Side-chain preferences of a nanobody against a NifU family protein

The target, a NifU family protein from Actinomycetes (possibly a single domain of it), has the sequence: DVQLADAVRRLLAGDVGDYVRSHGGAIELVHVRHGVVTVAMRGACHGCPASAFTLRARFERRLREECPALVAVESD

The starting binder, a nanobody (VHH) of 113 residues, has the sequence: DVQLQASGGGSVQAGGSLRLSCVASQNIDSFFFMGWYRQVPGSQRERVALIGDDGTLYAGSVEGRFTISRDNAKNSIYLQMNNLKPEDSAVYYCRADERREYWGQGTQVTVSS

Backbone model:
Amino acid sequence: DVQLADAVRRLLAGDVGDYVRSHGGAIELVHVRHGVVTVAMRGACHGCPASAFTLRARFERRLREECPALVAVESD
Amino acid sequence: DVQLQASGGGSVQAGGSLRLSCVASQNIDSFFFMGWYRQVPGSQRERVALIGDDGTLYAGSVEGRFTISRDNAKNSIYLQMNNLKPEDSAVYYCRADERREYWGQGTQVTVSS
Repeated sequence: DVQLADAVRRLLAGDVGDYVRSHGGAIELVHVRHGVVTVAMRGACHGCPASAFTLRARFERRLREECPALVAVESD
Repeated sequence: DVQLQASGGGSVQAGGSLRLSCVASQNIDSFFFMGWYRQVPGSQRERVALIGDDGTLYAGSVEGRFTISRDNAKNSIYLQMNNLKPEDSAVYYCRADERREYWGQGTQVTVSS
């Protein structure tokens, strides 16, 4: 879905992405297929898996509001 | 929807201090981040400071002088502004990033030389 990929790129290029990067983290778009967004998460803040899970959940919530057709956000 | 009420602006002389407050209409525990932006007429709104669970982010121009803080029990964030300069004069806006970006009405800060 082109619209879904565009929404992901906007979020990652803006203040959301800046905030994540400022603490050593990163979210990168891998691909979008059939409403499923696959991202790679790198440099987990504090090295805690719970922090990475929380980050993905918040990113998914933000993205679903903009694109209701979103099926899921998955880690690569 | 999240509603944000900003307050604490005013006029001070250079070198002075002000503390801005922003109260959200709901619990802020799940927010991605909250923060402060500022805008002078004719310019784009600029990011001043953000705060979330992972920490804070400051604009270089205010680092060391401004401190953002959060009180989840009061659904509030604050901006302590010390050693104010005339170039800090602007309308300051509160932002919350939850399901989407939400903005408060601005509060004017005026720093006289």

The site is a helical surface where the target's V16, Y19, V20 and L55 form a nonpolar patch. Around it lie acidic D15, D18 and E65, polar S22, H23 and T54, and basic R58, R61 and R62. All three binder CDRs reach this surface, as do framework residues Y37 and R47. Numbering is sequential along each chain and follows no antibody scheme. None of these binders has been made or tested, and all structures and binding effects are predictions. Each round mutates the parent sequence, meaning the best design so far, and is compared with it.

1. The first round changes D to E at position 97, in CDR3, where the aspartate lies against the target's R62 and forms a salt bridge with it. Once this mutation is in the sequence, predicted affinity is about the same, and the parent is kept. The glutamate preserves the bridge and also reaches the target's V16. Either acid seems able to serve R62, with no evident gain from extra length.

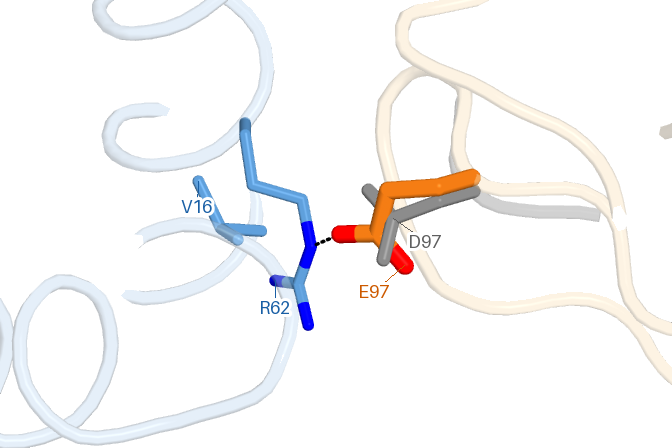
D to E at binder position 97 beside V16 and R62, with the old side chain gray, the new one orange and target residues blue. Each close-up shows one of several predicted models, with close polar atoms joined by dashes; the text follows the consensus of the predictions, so the two can differ.

2. This round combines F to T at position 33, in CDR1, with L to N at position 57, in CDR2. F33 rests on the target's D15, V16 and Y19, and L57 on its D18 and S22. In this variant, the binder's modelled hold on the target is much weaker. No reliable pose emerges. Both mutations exchange a nonpolar side chain for a polar one and probably sacrifice packing, though their effects cannot be separated.

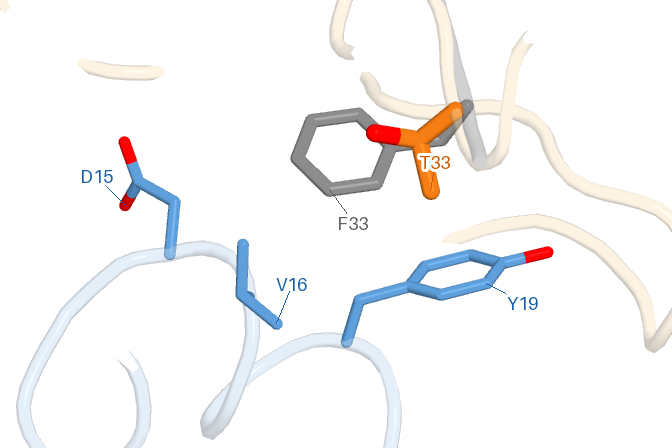
F to T at position 33, overlaid on the earlier pose, with the target's D15, V16 and Y19.

3. The mutation is F to Y at position 33, adding a hydroxyl to the ring that covers the target's D15, V16 and Y19. Following this change, the complex is predicted to be less stable. The binder's placement is uncertain, so any explanation is tentative, but the hydroxyl may be awkward to accommodate in a snug, partly nonpolar space.

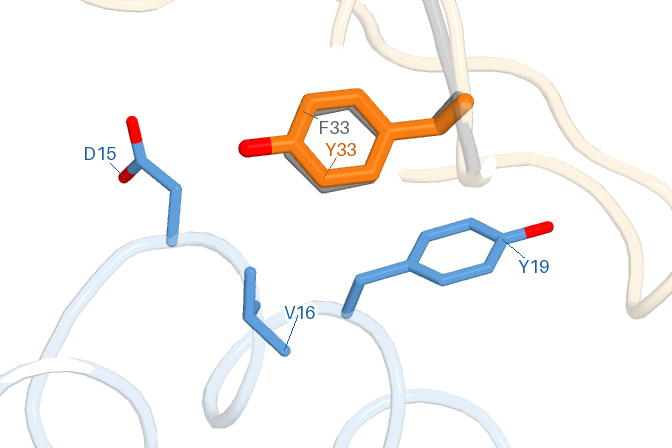
F to Y at position 33, with the target's D15, V16 and Y19.

4. CDR1 receives D to F at position 29 and F to M at position 33. D29 has a backbone hydrogen bond to the target's R58, while F33 lies over D15, V16 and Y19. Applied to the parent sequence, the pair is expected to disfavor binding. There is no dependable pose to inspect. Flexible methionine may be a poor substitute for a flat ring, or the loss of an acid near R58 may matter.

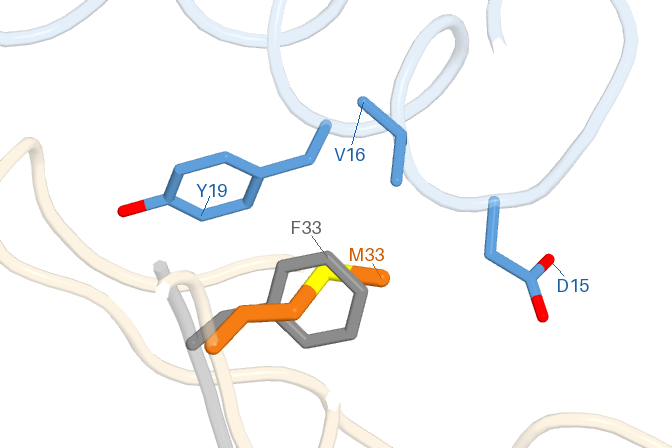
F to M at position 33, with the target's D15, V16 and Y19.

5. The mutations are F to N at position 32, in CDR1, and E to R at position 98, in CDR3. F32 sits among the target's V16, Y19, V20, L55 and R58, and E98 forms a salt bridge with its R61. Once both are present, computed affinity is far lower. The binder finds no convincing position. Either mutation could be responsible, since one strips a ring from the nonpolar patch and the other puts positive charge beside an arginine.

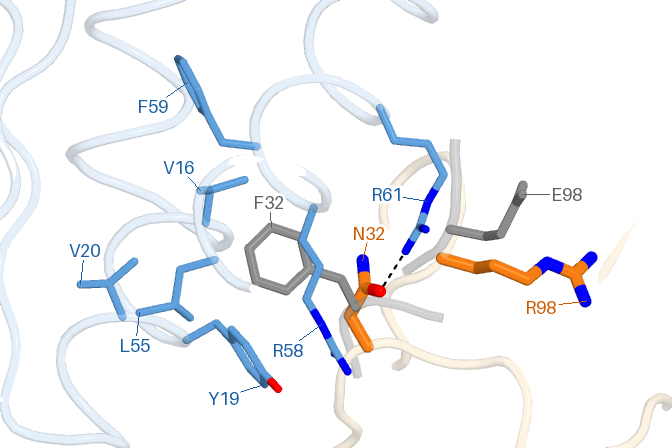
F to N at position 32 and E to R at position 98, with target residues including V16, Y19, L55, R58 and R61.

6. This round changes L to Y at position 50, a CDR2 leucine that leans on the target's Y19. In the tyrosine variant, the predicted hold on the target is much weaker. No trustworthy arrangement is found. A plausible cause is crowding, as the larger, rigid ring must fit where several binder residues already surround Y19.

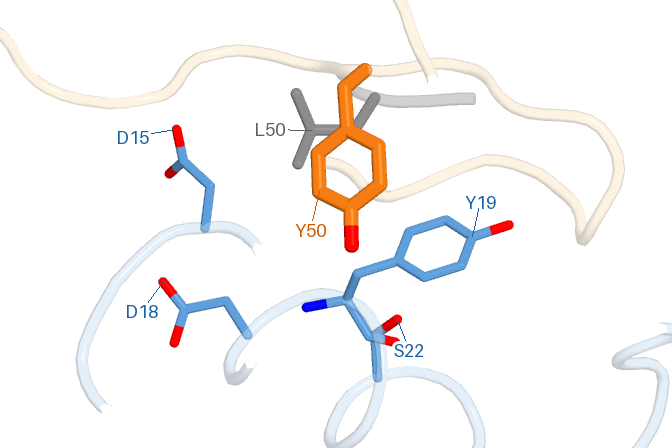
L to Y at position 50, with the target's D15, D18, Y19 and S22.

7. CDR2 receives G to D at position 52 and D to E at position 53. The backbone of G52 hydrogen-bonds to the target's Y19, and D53 forms a salt bridge with its R58. Following these mutations, the modelled complex is far less stable. Its geometry is unresolved. A side chain at position 52 might keep the backbone from approaching Y19, although the longer acid at 53 could also contribute.

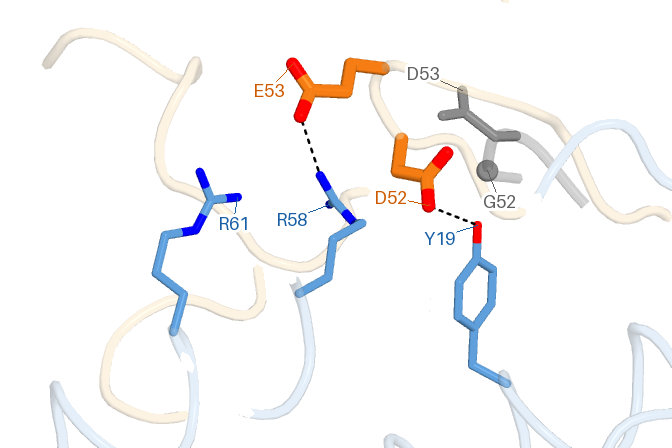
G to D at position 52 and D to E at position 53, with the target's Y19, R58 and R61.

8. Here F to Y at position 33 is paired with G to A at position 55, in CDR2. F33 contacts the target's D15, V16 and Y19, and G55 makes a backbone hydrogen bond to Y19. Applied to the parent sequence, the combination is predicted to disfavor binding. Y33 keeps the phenylalanine's partners, while A55 touches H23 and lacks the bond to Y19. Binder F31 gains a backbone bond to R58, but F32 loses its packing on V20, Y37 on D15 and L50 on Y19. The fit seems to loosen, though Y33 is also unfavorable alone and the alanine's share is unclear.

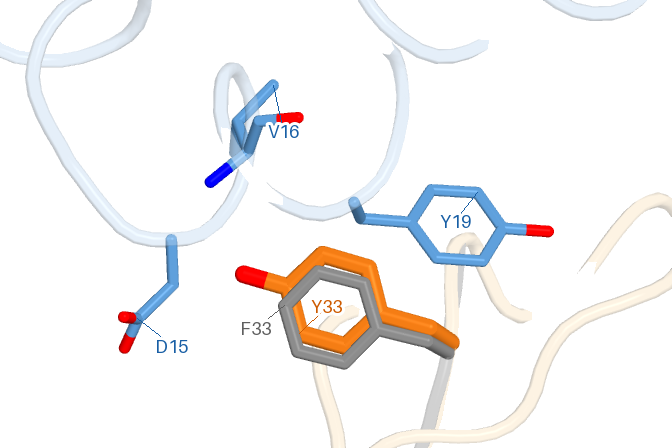
F to Y at position 33, with the target's D15, V16 and Y19.

9. The mutation is F to Y at position 32, whose ring lies among the target's V16, Y19, V20, L55 and R58. Once tyrosine is in the sequence, expected affinity is lower. The pose is in doubt, but the result suggests that this largely nonpolar pocket is a poor place to bury a hydroxyl.

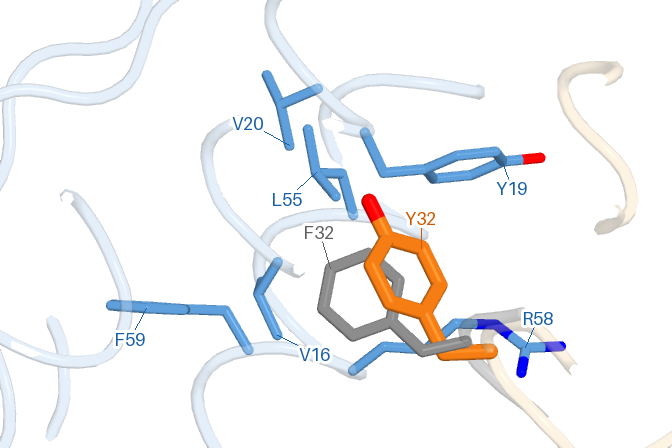
F to Y at position 32, with the target's V16, Y19, V20, L55, R58 and F59.

10. This round makes L to I at position 57 and E to L at position 98. L57 rests on the target's D18 and S22, and E98 pairs with its R61. In this variant, the binder's predicted hold is stronger, and it becomes the parent sequence. I57 retains the leucine's partners and adds Y19. L98 lies along R61 and hydrogen-bonds to it through the backbone, and binder F31 gains a backbone bond to R58. Meanwhile L50 and G52 lose their packing and hydrogen bond, respectively, with Y19, and D54 its packing on H23. Nonpolar contact may more than replace an exposed salt bridge, but neither mutation can be credited alone.

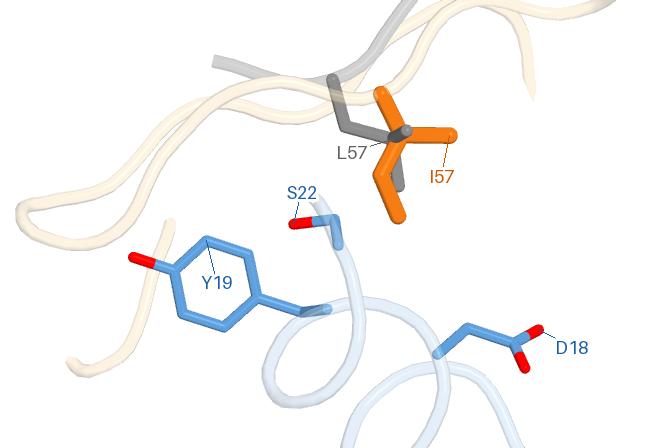
L to I at position 57, with the target's D18, Y19 and S22.

11. The mutations are F to H at position 33 and G to V at position 55. F33 still covers the target's D15, V16 and Y19, whereas G55 now only grazes Y19. Following the two changes, the computed complex is much less stable. No clear binding mode results. Histidine is smaller and more polar than phenylalanine, and branched valine may strain a turn suited to glycine, so either could be at fault.

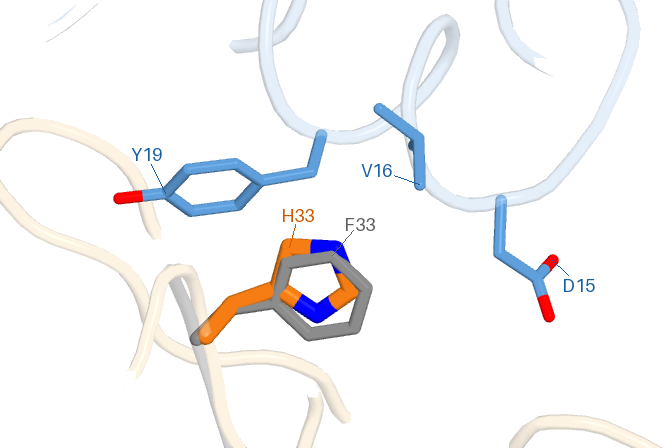
F to H at position 33, overlaid on the earlier pose, with the target's D15, V16 and Y19.

12. This round joins G to L at position 55 with L to G at position 98. G55 is at the edge of the target's Y19, and L98 has packing and a backbone bond with its R61. Applied to the parent sequence, the pair is predicted to disfavor binding strongly. The binder cannot be placed with confidence. Added bulk may distort CDR2, while glycine in CDR3 gives up side-chain packing and may loosen that loop.

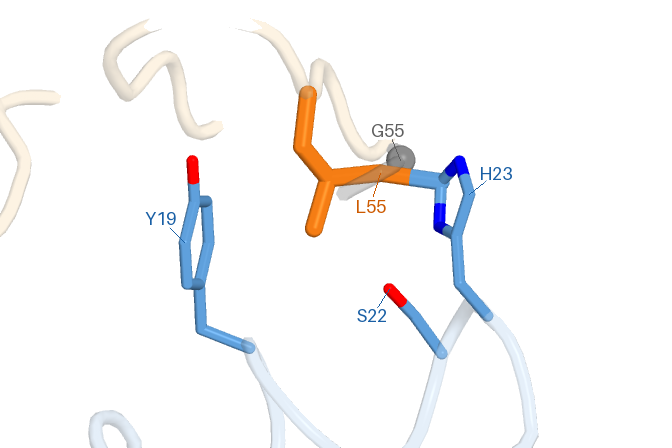
G to L at position 55, with the target's Y19, S22 and H23.

13. CDR2 receives I to F at position 51 and G to R at position 52, where both residues make only marginal contact with the target's Y19. Once these are in the sequence, predicted affinity is far lower. No credible pose is obtained. Both side chains grow, perhaps too much for a stretch running close to the target's helix, so light contact need not mean spare room.

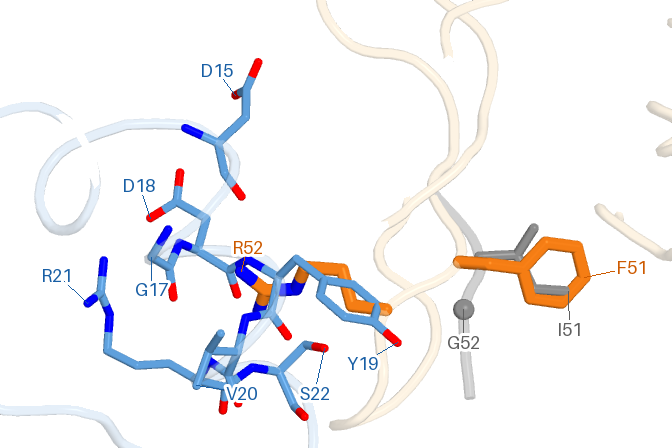
G to R at position 52 and I to F at position 51, overlaid on the earlier pose, with target residues including D18, Y19 and S22.

14. The mutation is D to T at position 53. In this parent, D53 has a backbone hydrogen bond to the target's Y19 and a salt bridge with its R58. In the threonine variant, the modelled hold is stronger, and the mutation is carried forward. T53 hydrogen-bonds to R58. Binder F32 gains a backbone bond to R58 and packs against R62, L50 returns to Y19, and R95 no longer sits near the like-charged R62. Backbone bonds from D29 to R58 and from S30 to R61 disappear. A small neutral partner for R58 may let the surrounding loops settle more favorably.

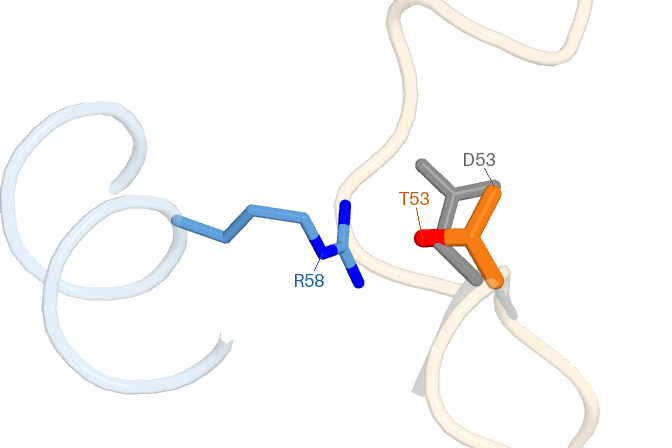
D to T at position 53 beside the target's R58, with the old binder overlaid on the new pose.

15. This round changes D to L at position 54, in CDR2. The aspartate lies against the target's Y19, H23 and L55, makes backbone bonds to Y19 and H23, and forms a salt bridge with R58. Following the mutation, the predicted complex is much less stable. With no reliable pose, the cause is uncertain. The bridge is necessarily gone, and leucine may reach too far to fit this recess.

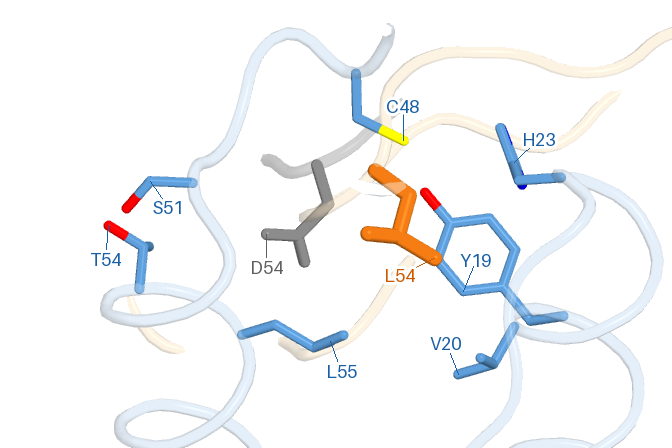
D to L at position 54, with target residues including Y19, H23, T54 and L55.

16. The mutations are D to V at position 54 and T to S at position 56. D54 engages the target's Y19, H23, L55 and R58, and T56 has a backbone bond to H23. Applied to the parent sequence, the pair is computed to favor binding and is adopted. V54 keeps the backbone bond to Y19 and nestles against Y19, H23, T54 and L55, while S56 only brushes H23. Binder D29 regains its backbone bond to R58, though F32 loses that bond and its contact with L55, and L50 leaves Y19. The salt bridge at position 54 thus appears dispensable. Compact valine may fit where leucine cannot, but the serine could also account for the difference.

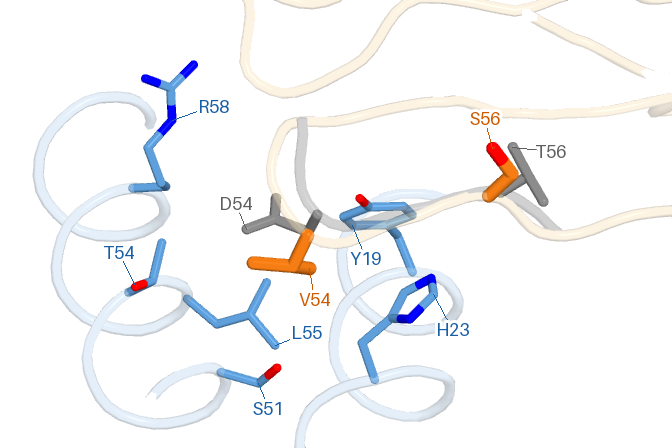
D to V at position 54 and T to S at position 56, with the target's Y19, H23, S51, T54, L55 and R58.

17. The mutation is F to K at position 33, replacing the ring over the target's D15, V16 and Y19. Once lysine is in the sequence, expected affinity is far lower, and the parent stays. No dependable pose is found. Although D15 is acidic, binder R47 and R95 already pair with it, and a flexible, charged chain probably cannot replace the ring's packing.

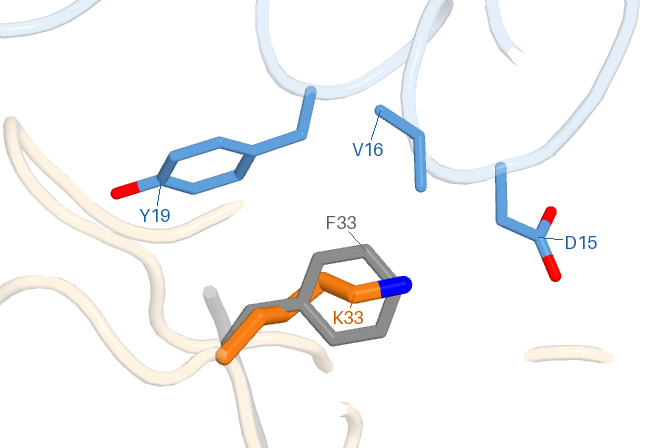
F to K at position 33, overlaid on the earlier pose, with the target's D15, V16 and Y19.

The best design comes from round 16 and carries D to T at position 53, D to V at 54, T to S at 56, L to I at 57 and E to L at 98. Its interface is modelled with confidence, and it is predicted to bind far better than the starting nanobody.

Its sequence is: DVQLQASGGGSVQAGGSLRLSCVASQNIDSFFFMGWYRQVPGSQRERVALIGTVGSIYAGSVEGRFTISRDNAKNSIYLQMNNLKPEDSAVYYCRADLRREYWGQGTQVTVSS

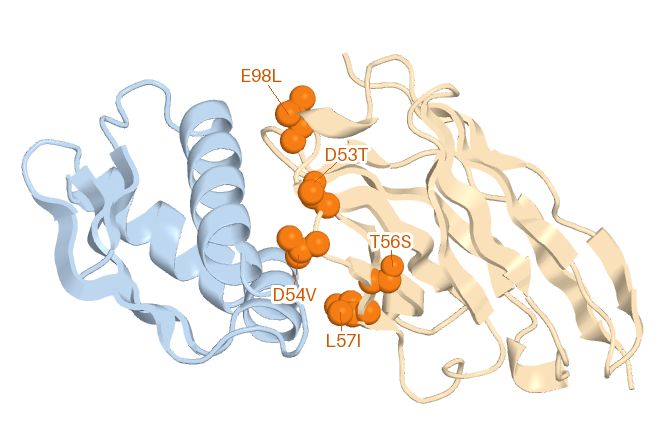
The whole final complex, with the target pale blue, the binder pale orange and side chains that differ from the start as orange spheres.

The predictions favor phenylalanine at binder positions 32 and 33, covering the target's V16 and Y19, with F32 also reaching V20, R58, F59 and R62. Every variant altering either ring fares worse, even with tyrosine. In CDR2 they favor small residues: glycines at 52 and 55, whose backbones bond to Y19, threonine at 53, and valine at 54 against Y19, H23, T54 and L55, accompanied by serine at 56. Isoleucine at 57 and leucine at 98, favored as a pair, finish against the target's H23 and E65, respectively.

Around this core, the favored design retains complementary charges. Binder R47 meets D15 and D18, R95 meets D15, D29 meets R58 and R99 meets E65, while Y37 hydrogen-bonds to D15 and either acid at 97 suits R62. Not every salt bridge is needed, as the acids at 53, 54 and 98 are all replaced. The predictions argue against polar or charged groups at 32 and 33, tyrosine at 50 and leucine at 54. They also discourage added bulk at 51, 52 and 55, although that evidence comes only from paired mutations.